# Shaping a minibinder against a DUF2500 family protein

The surface this binder covers on its target, a DUF2500 family protein from Lachnospiraceae, has three parts: a largely hydrophobic helix near the N-terminus, a loop presenting isoleucine and lysine, and a loop and strand bearing tyrosine and arginines. A helical minibinder of 93 residues reaches across all three.

Target sequence: MTICYIYVSFIISKIKKKEGKIMKLTMNANYLNRESKPGIKDPNKINYTVLFMQGTDTVTLYTTEQVFNNLEIVPPMTECKVSLDYNSQYRSLRLMDVQPIKK

Starting binder: SLRDLLKEAADELDDIANRVENGEINDDVARKKMIILLDLIIIVLRAIGPSPEIDRLIRKSQDAIQELKKHPPRDVLLQADDVVDSVRDFLNN

Predicted structure:
Amino acid sequence: MTICYIYVSFIISKIKKKEGKIMKLTMNANYLNRESKPGIKDPNKINYTVLFMQGTDTVTLYTTEQVFNNLEIVPPMTECKVSLDYNSQYRSLRLMDVQPIKK
Amino acid sequence: SLRDLLKEAADELDDIANRVENGEINDDVARKKMIILLDLIIIVLRAIGPSPEIDRLIRKSQDAIQELKKHPPRDVLLQADDVVDSVRDFLNN
Repeated sequence: MTICYIYVSFIISKIKKKEGKIMKLTMNANYLNRESKPGIKDPNKINYTVLFMQGTDTVTLYTTEQVFNNLEIVPPMTECKVSLDYNSQYRSLRLMDVQPIKK
Repeated sequence: SLRDLLKEAADELDDIANRVENGEINDDVARKKMIILLDLIIIVLRAIGPSPEIDRLIRKSQDAIQELKKHPPRDVLLQADDVVDSVRDFLNN
């Protein structure tokens, strides 16, 4: 009983440990496509994703409604400076900004 | 108390599931954390039980673990949410 409580409490505390750091990252990549979909658990929430390409590699990134909407006027294959937040606790990337690169 | 631990584990499972849905957690990290939390829920339920209701909660939790081993976490979100809701209902009675 006491051992079960201590064990479970310890493991939960390790899972909840808030040591996550947000690292600000940037990359240049070509904008390909964007998509919005209702949530699986909460259909009233909309999830926004954007697809980028670097060479032959692609990446799909979750983002905000604002960044998603700002991409409406950006043609596919436009090279962009892409700003990302990396959360080290959850090992996740989020797209925070997209700036088309002027030539 | 054991009930406090059960609530804490269910709440954290719900948080991880929400992060999966919102793209705020890597799939491998989510899979591992969700399985651990479901295992902890089972451990605590066994310490509280037995009863027919607790046995059903344990089976639901075991089934969710098996689905998490086979499929991406996003495909298991509704099943995980059912576990969370069922645990919360148990705790409110």

All structures and effects on binding described here come from computation, not from experiment. Each variant is built on the baseline, the best design so far. Mutations are always in the binder, and target residues are marked as such.

## The target helix and its surroundings

Glu8Phe/Ile36Phe changes a glutamate that lies against target Ile12 and pairs with target Lys16, and an isoleucine that touches target Ile15. The variant scores below the baseline. Phe8 contacts target Ile12, Ile15 and Lys16, and Phe36 adds target Ile11, but the salt bridge disappears and Leu5 leaves target Tyr5 and Ser9. The rings may disturb how the helices meet.

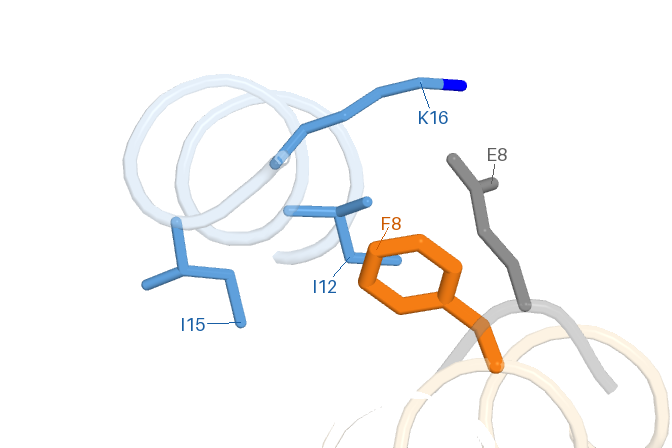
Glu8Phe near target Ile12, Ile15 and Lys16, with the old side chain gray, the new one orange and target residues blue. In every panel, a dashed line is a polar contact in that particular model; the description keeps to bonds found in a majority of the models.

Glu8Asp/Ala47Lys shortens the same glutamate and replaces an alanine that grazes target Cys4. Predicted binding is about the same. Asp8 keeps target Ile12 but loses the salt bridge, while Lys47 rests on target Cys4. Either the bridge matters little or the new contact offsets its loss.

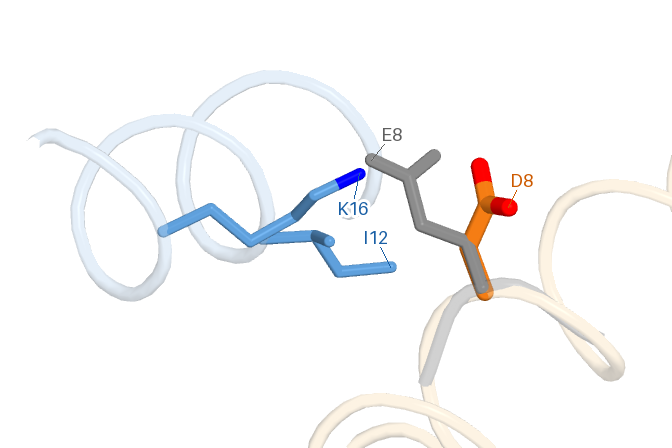
Glu8Asp beside target Ile12 and Lys16.

In Asp14Gln/Ile36Tyr, the old residues supply a salt bridge to target Lys41 and packing on target Ile15. The modelled interface deteriorates. Gln14 hardly reaches the lysine, and Tyr36 contacts target Ile11 and Ile15. The lost charge pair, the bulky ring or both could be responsible.

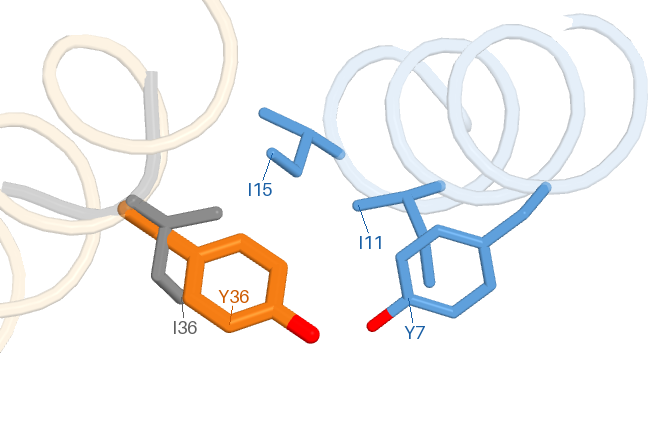
Ile36Tyr with target Tyr7, Ile11 and Ile15.

Leu5Ile/Glu8Asp alters the leucine lying across target Tyr5, Val8 and Ser9, and again shortens the partner of target Lys16. This is predicted to weaken binding. Ile5 loses target Ser9, and Asp8 only brushes target Ile12. Since Glu8Asp is tolerated in another pairing, suspicion falls on isoleucine, which branches closer to the backbone than leucine.

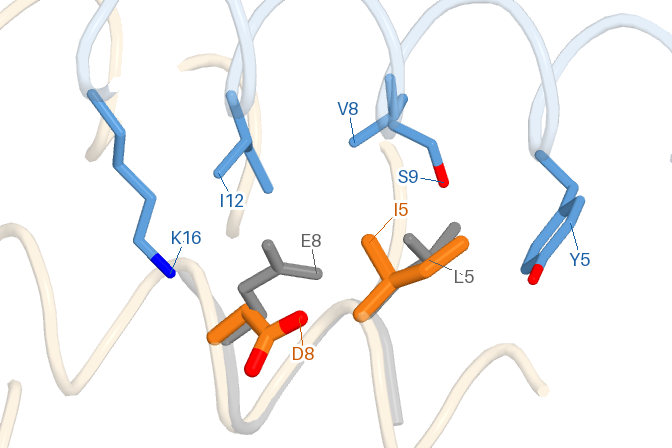
Leu5Ile/Glu8Asp along target Tyr5, Val8, Ser9, Ile12 and Lys16.

## Around target Tyr90 and Arg94

Asn22Gly/Glu24Lys changes residues whose backbones hydrogen-bond to target Arg94 and Ser92 respectively, with Glu24 also leaning on that arginine. The variant scores level with the baseline. All these contacts persist, plausibly because backbone bonds can survive a change of side chain.

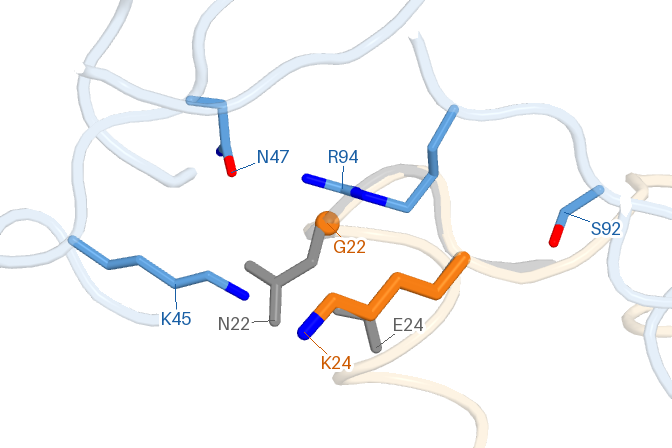
Asn22Gly/Glu24Lys near target Lys45, Asn47, Ser92 and Arg94.

Asp15Val/Val29Gln replaces an aspartate at the fringe of target Tyr90 and a valine against target Arg91. Expected binding hardly changes. Val15 has no lasting target contact, Gln29 keeps the arginine, and Lys33 gains target Tyr90. Neither original side chain appears essential.

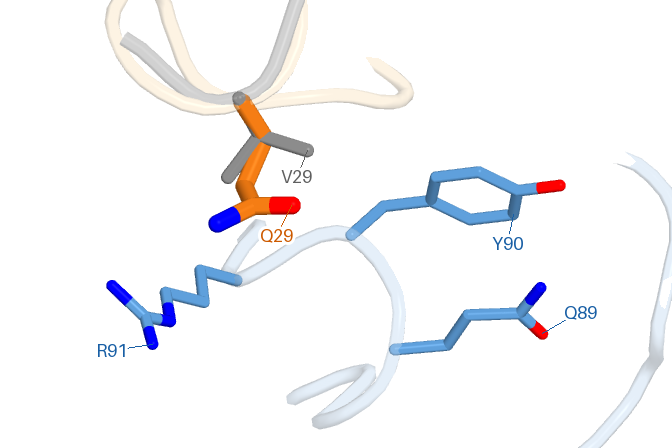
Val29Gln beside target Gln89, Tyr90 and Arg91.

Leu5Tyr/Gly23Ile enlarges both the leucine on the target helix and a loop glycine that skims target Tyr62, Ser92, Leu93 and Arg94. The result is expected to be a weaker binder. The new tyrosine keeps the leucine's partners and Ile23 meets target Tyr62, but hydrogen bonds from Asn22 to target Arg94 and from Arg74 to target Tyr62 vanish. Crowding in the loop is one possible cause.

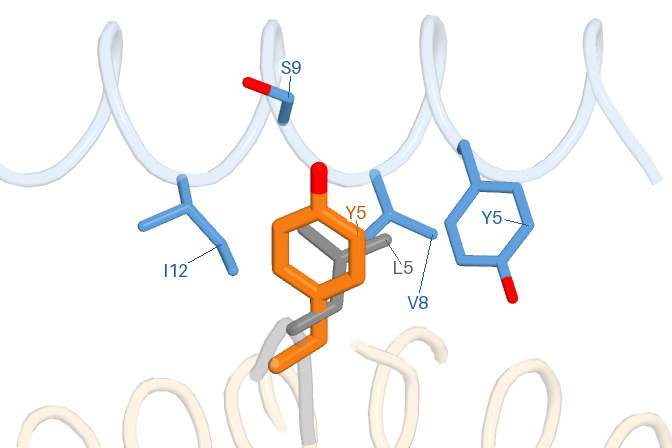
Leu5Tyr among target Tyr5, Val8, Ser9 and Ile12.

Glu24Asp/Ile25Tyr changes the glutamate at target Ser92 and Arg94 and its neighbor on target Tyr90. The prediction is essentially unchanged. Asp24 keeps its backbone bond and forms a salt bridge with target Arg94, while Tyr25 stays on target Tyr90. A new charge pair evidently does not guarantee a net gain.

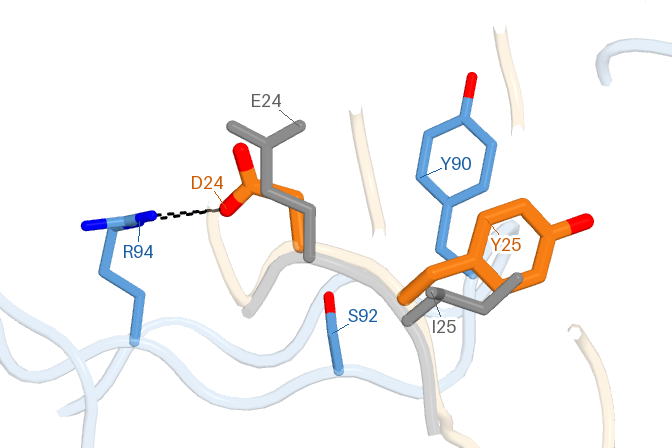
Glu24Asp/Ile25Tyr with target Tyr90, Ser92 and Arg94.

## Along the binder's second and fourth helices

Leu40Val/Leu78Glu replaces one leucine touching target Val8, Ile11 and Ile12 and another touching target Ile40. The variant scores below the baseline. Val40 loses target Val8, and Glu78 scarcely meets target Ile40. Reduced hydrophobic packing at either site could explain this.

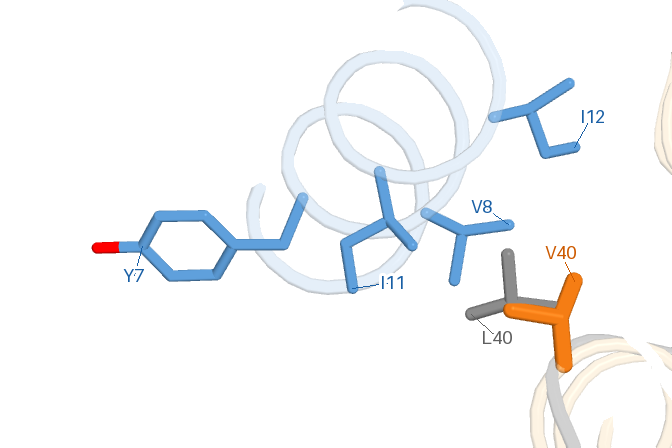
Leu40Val facing target Tyr7, Val8, Ile11 and Ile12.

Lys33Arg/Leu37Ala concerns target Ile15, whose backbone accepts a hydrogen bond from the lysine while the leucine lies against it. Predicted binding holds steady. Arg33 preserves the bond, Ala37 loses contact, and the bridge from Glu8 to target Lys16 breaks. Other binder residues covering target Ile15 may make Leu37 dispensable.

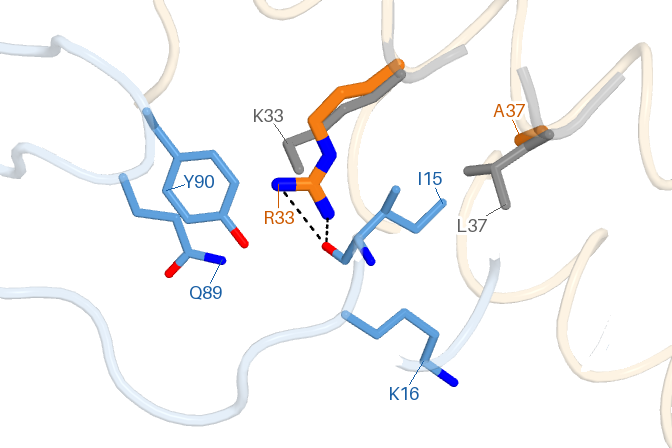
Lys33Arg/Leu37Ala near target Ile15, Lys16, Gln89 and Tyr90.

Val44Ile/Asp81Val alters a contact with target Val8 and a salt bridge to target Lys41. The modelled interface is about as good as before. Ile44 retains target Val8, and Val81 touches the lysine without pairing charges. Asn18 now also packs against that lysine, perhaps compensating, although Leu77 leaves target Ile40.

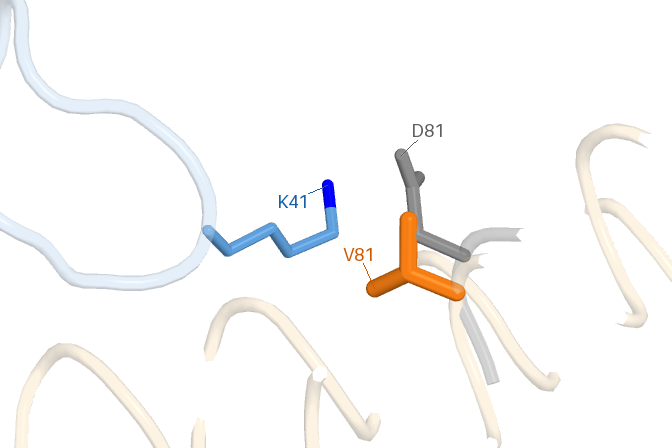
Asp81Val beside target Lys41.

Glu12Asp/Val44Pro shortens a glutamate spanning target Ile15 and Lys16 and replaces the valine on target Val8. It is predicted to weaken binding. Asp12 retains only the lysine, and Pro44 makes no stable target contact. Both lose packing, and proline may also distort the binder helix.

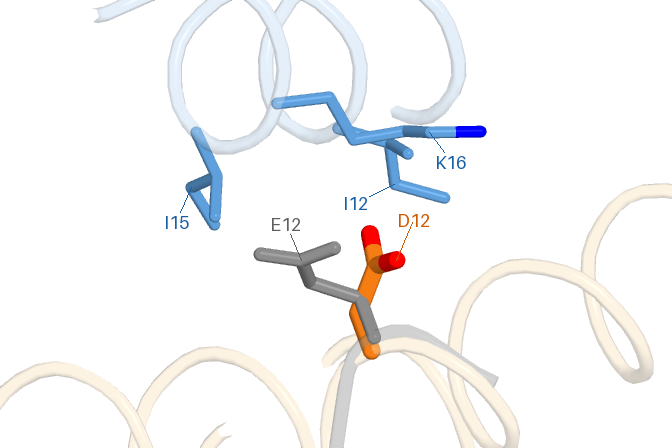
Glu12Asp with target Ile12, Ile15 and Lys16.

## The binder's first helix and adjoining loop

Arg19Leu/Glu24Asp replaces an arginine that both rests on and hydrogen-bonds to target Tyr90, and shortens the glutamate beside target Arg94. The modelled interface improves, and this variant replaces the starting design as the baseline. Leu19 lies against the tyrosine without a hydrogen bond, and Asp24 pairs with target Arg94. Because Glu24Asp brings no gain alongside Ile25Tyr, a nonpolar partner for the ring may be what helps, alone or with the bridge.

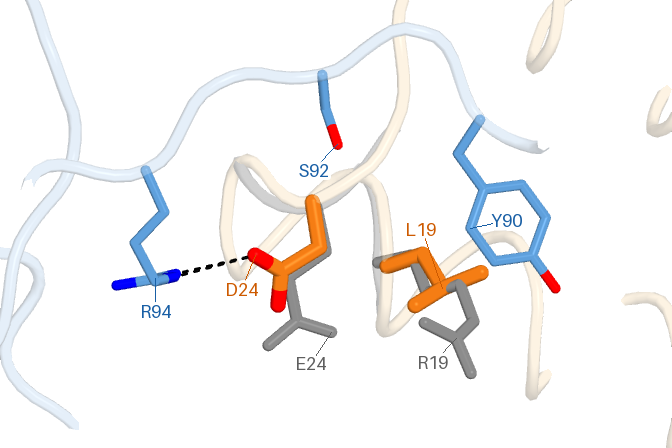
Arg19Leu/Glu24Asp with target Tyr90, Ser92 and Arg94.

Leu5Gln/Leu37Val changes the leucine on target Tyr5, Val8 and Ser9 and the one on target Ile15. It scores below the new baseline. Gln5 loses target Ser9, Val37 only grazes its partner, and Val44 leaves target Val8. Given the earlier tolerance of Leu37Ala, polar glutamine on a largely hydrophobic patch is the likelier cause.

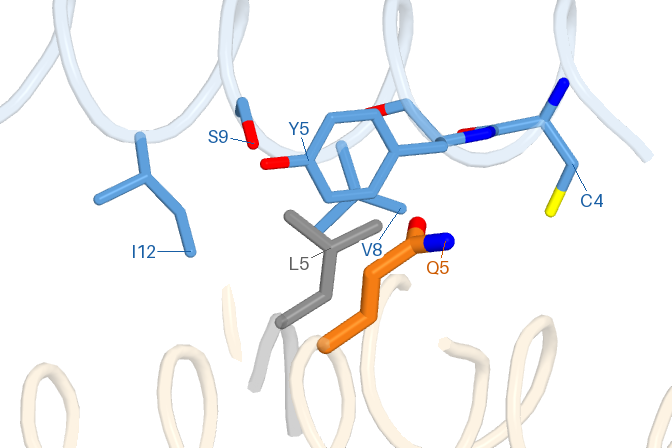
Leu5Gln among target Cys4, Tyr5, Val8, Ser9 and Ile12.

Glu21Asp/Lys33Ala changes a well-connected glutamate and a lysine that now only skims target Ile15 and Tyr90. Glu21 nestles against target Gly39, Ile40 and Lys41, hydrogen-bonds to the backbone of target Ile40, Lys41 and Asp42, and bonds through its own backbone to target Asn47. The pair is predicted to strengthen binding, and both mutations join the baseline. Asp21 keeps all those contacts and Ala33 remains marginal, while Ile16 gains target Ile15 and Asn18 packs against target Lys41. A shorter acid may draw the binder closer, though the alanine could contribute too.

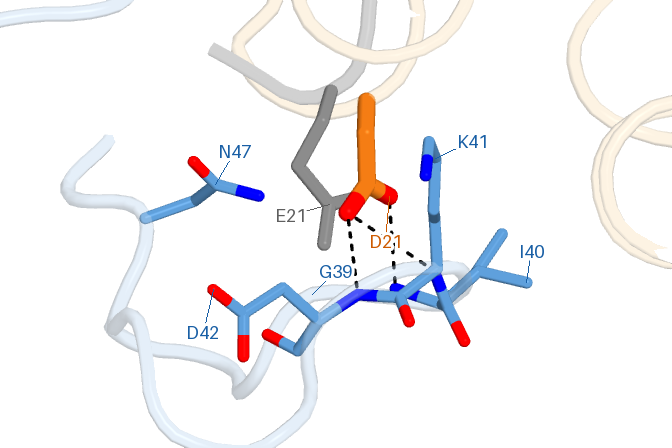
Glu21Asp with target Gly39, Ile40, Lys41, Asp42 and Asn47.

Glu12Trp/Asn26Tyr replaces the glutamate on target Ile15 and Lys16 and an asparagine that touches target Arg91 and shares a backbone hydrogen bond with target Tyr90. The modelled interface deteriorates sharply. Tyr26 keeps its contacts, but Trp12 and Ile16 both lose target Ile15, and Val29 loses target Tyr90. The large rings may keep neighboring residues from settling.

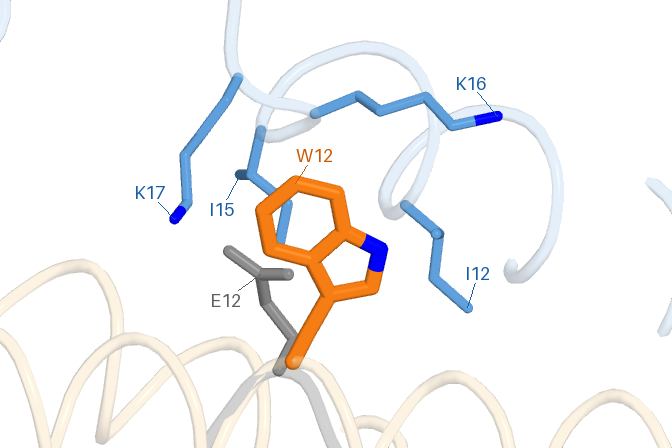
Glu12Trp near target Ile12, Ile15, Lys16 and Lys17.

Glu8Lys/Asn26Trp reverses a charge now only brushing target Ile12 and again replaces the asparagine at target Tyr90 and Arg91. The variant is expected to be a much weaker binder. The contacts are unchanged and do not explain this. Both variants with an aromatic residue at 26 fare badly, suggesting that the loop prefers asparagine, though Lys8 might also repel target Lys16.

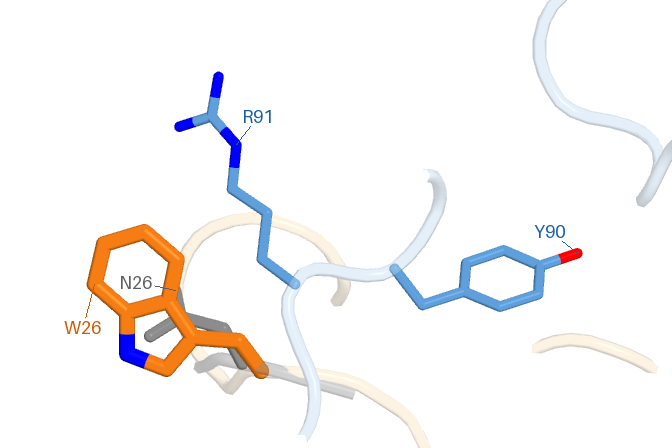
Asn26Trp beside target Tyr90 and Arg91.

Leu19Gln/Ala33Met changes the leucine on target Tyr90 and the alanine at the edge of target Ile15. It scores below the baseline. Both new residues contact the tyrosine, but Ile16 and Ile36 lose target Ile15. Glutamine may suit the ring less well, or methionine may displace nearby packing.

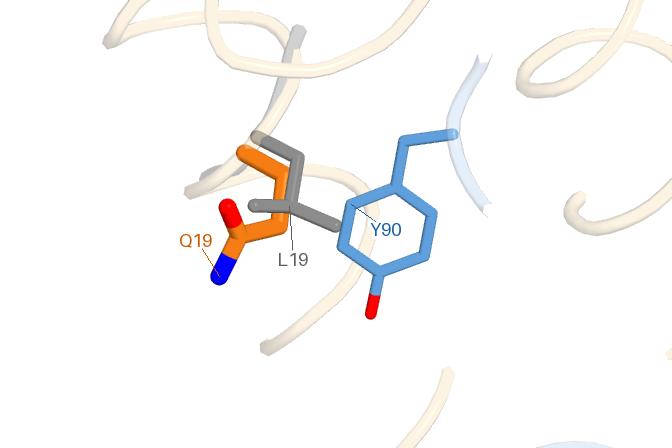
Leu19Gln against target Tyr90.

Glu12Asp/Asp21Glu shortens the acid on target Ile15 and Lys16 and lengthens the one in the loop around target Lys41. This is predicted to weaken binding greatly. Glu21 keeps the loop contacts and Asp12 gains a salt bridge with target Lys16, yet Asp12 and Ile16 lose target Ile15, and Leu5 loses target Val8 and Ser9. Net charge is unchanged, so side-chain length at one or both sites probably matters.

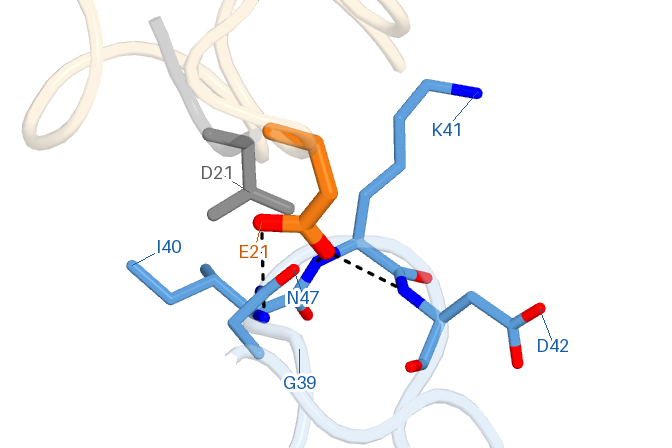
Asp21Glu with target Gly39, Ile40, Lys41, Asp42 and Asn47.

## The interface as a whole

The best design carries Arg19Leu/Glu21Asp/Glu24Asp/Lys33Ala. It scores far above the starting binder, and its interface is predicted with confidence.

Final binder: SLRDLLKEAADELDDIANLVDNGDINDDVARKAMIILLDLIIIVLRAIGPSPEIDRLIRKSQDAIQELKKHPPRDVLLQADDVVDSVRDFLNN

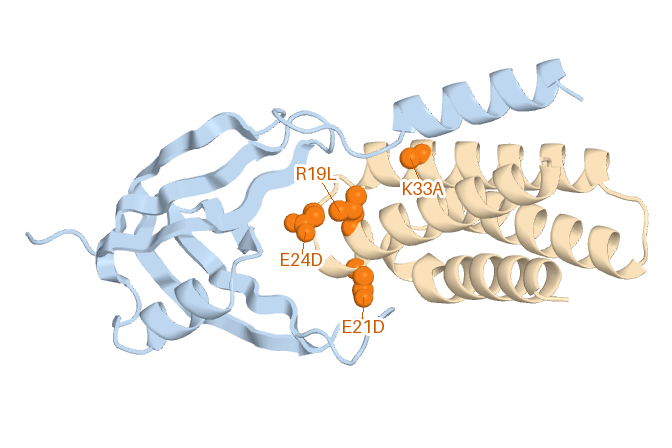
The final complex, with the target pale blue, the binder pale orange and side chains that differ from the start as orange spheres.

Since the mutations come in pairs, preferences at single positions remain inferences. Along the target helix, the predictions favor aliphatic side chains: Leu5, Ile16, Ile36, Leu40, and valine or isoleucine at 44. They also favor Glu12, as every variant replacing it loses its contact with target Ile15 and scores lower.

At the loop around target Lys41, the predictions favor a short acid, Asp21, bonded to the target backbone, with Asp14 pairing with the lysine and Leu78 covering target Ile40. Around target Tyr90 and Arg94, they favor nonpolar Leu19, acidic Asp24, a loop retaining Gly23 and Asn26, and a small Ala33 nearby.

The predictions argue against aromatic rings at binder positions 5, 8, 12, 26 and 36, proline at 44, and polar replacements for Leu5, Leu19 or Leu78. Overall, they favor side chains whose length preserves the surrounding packing over added bulk or an extra salt bridge alone.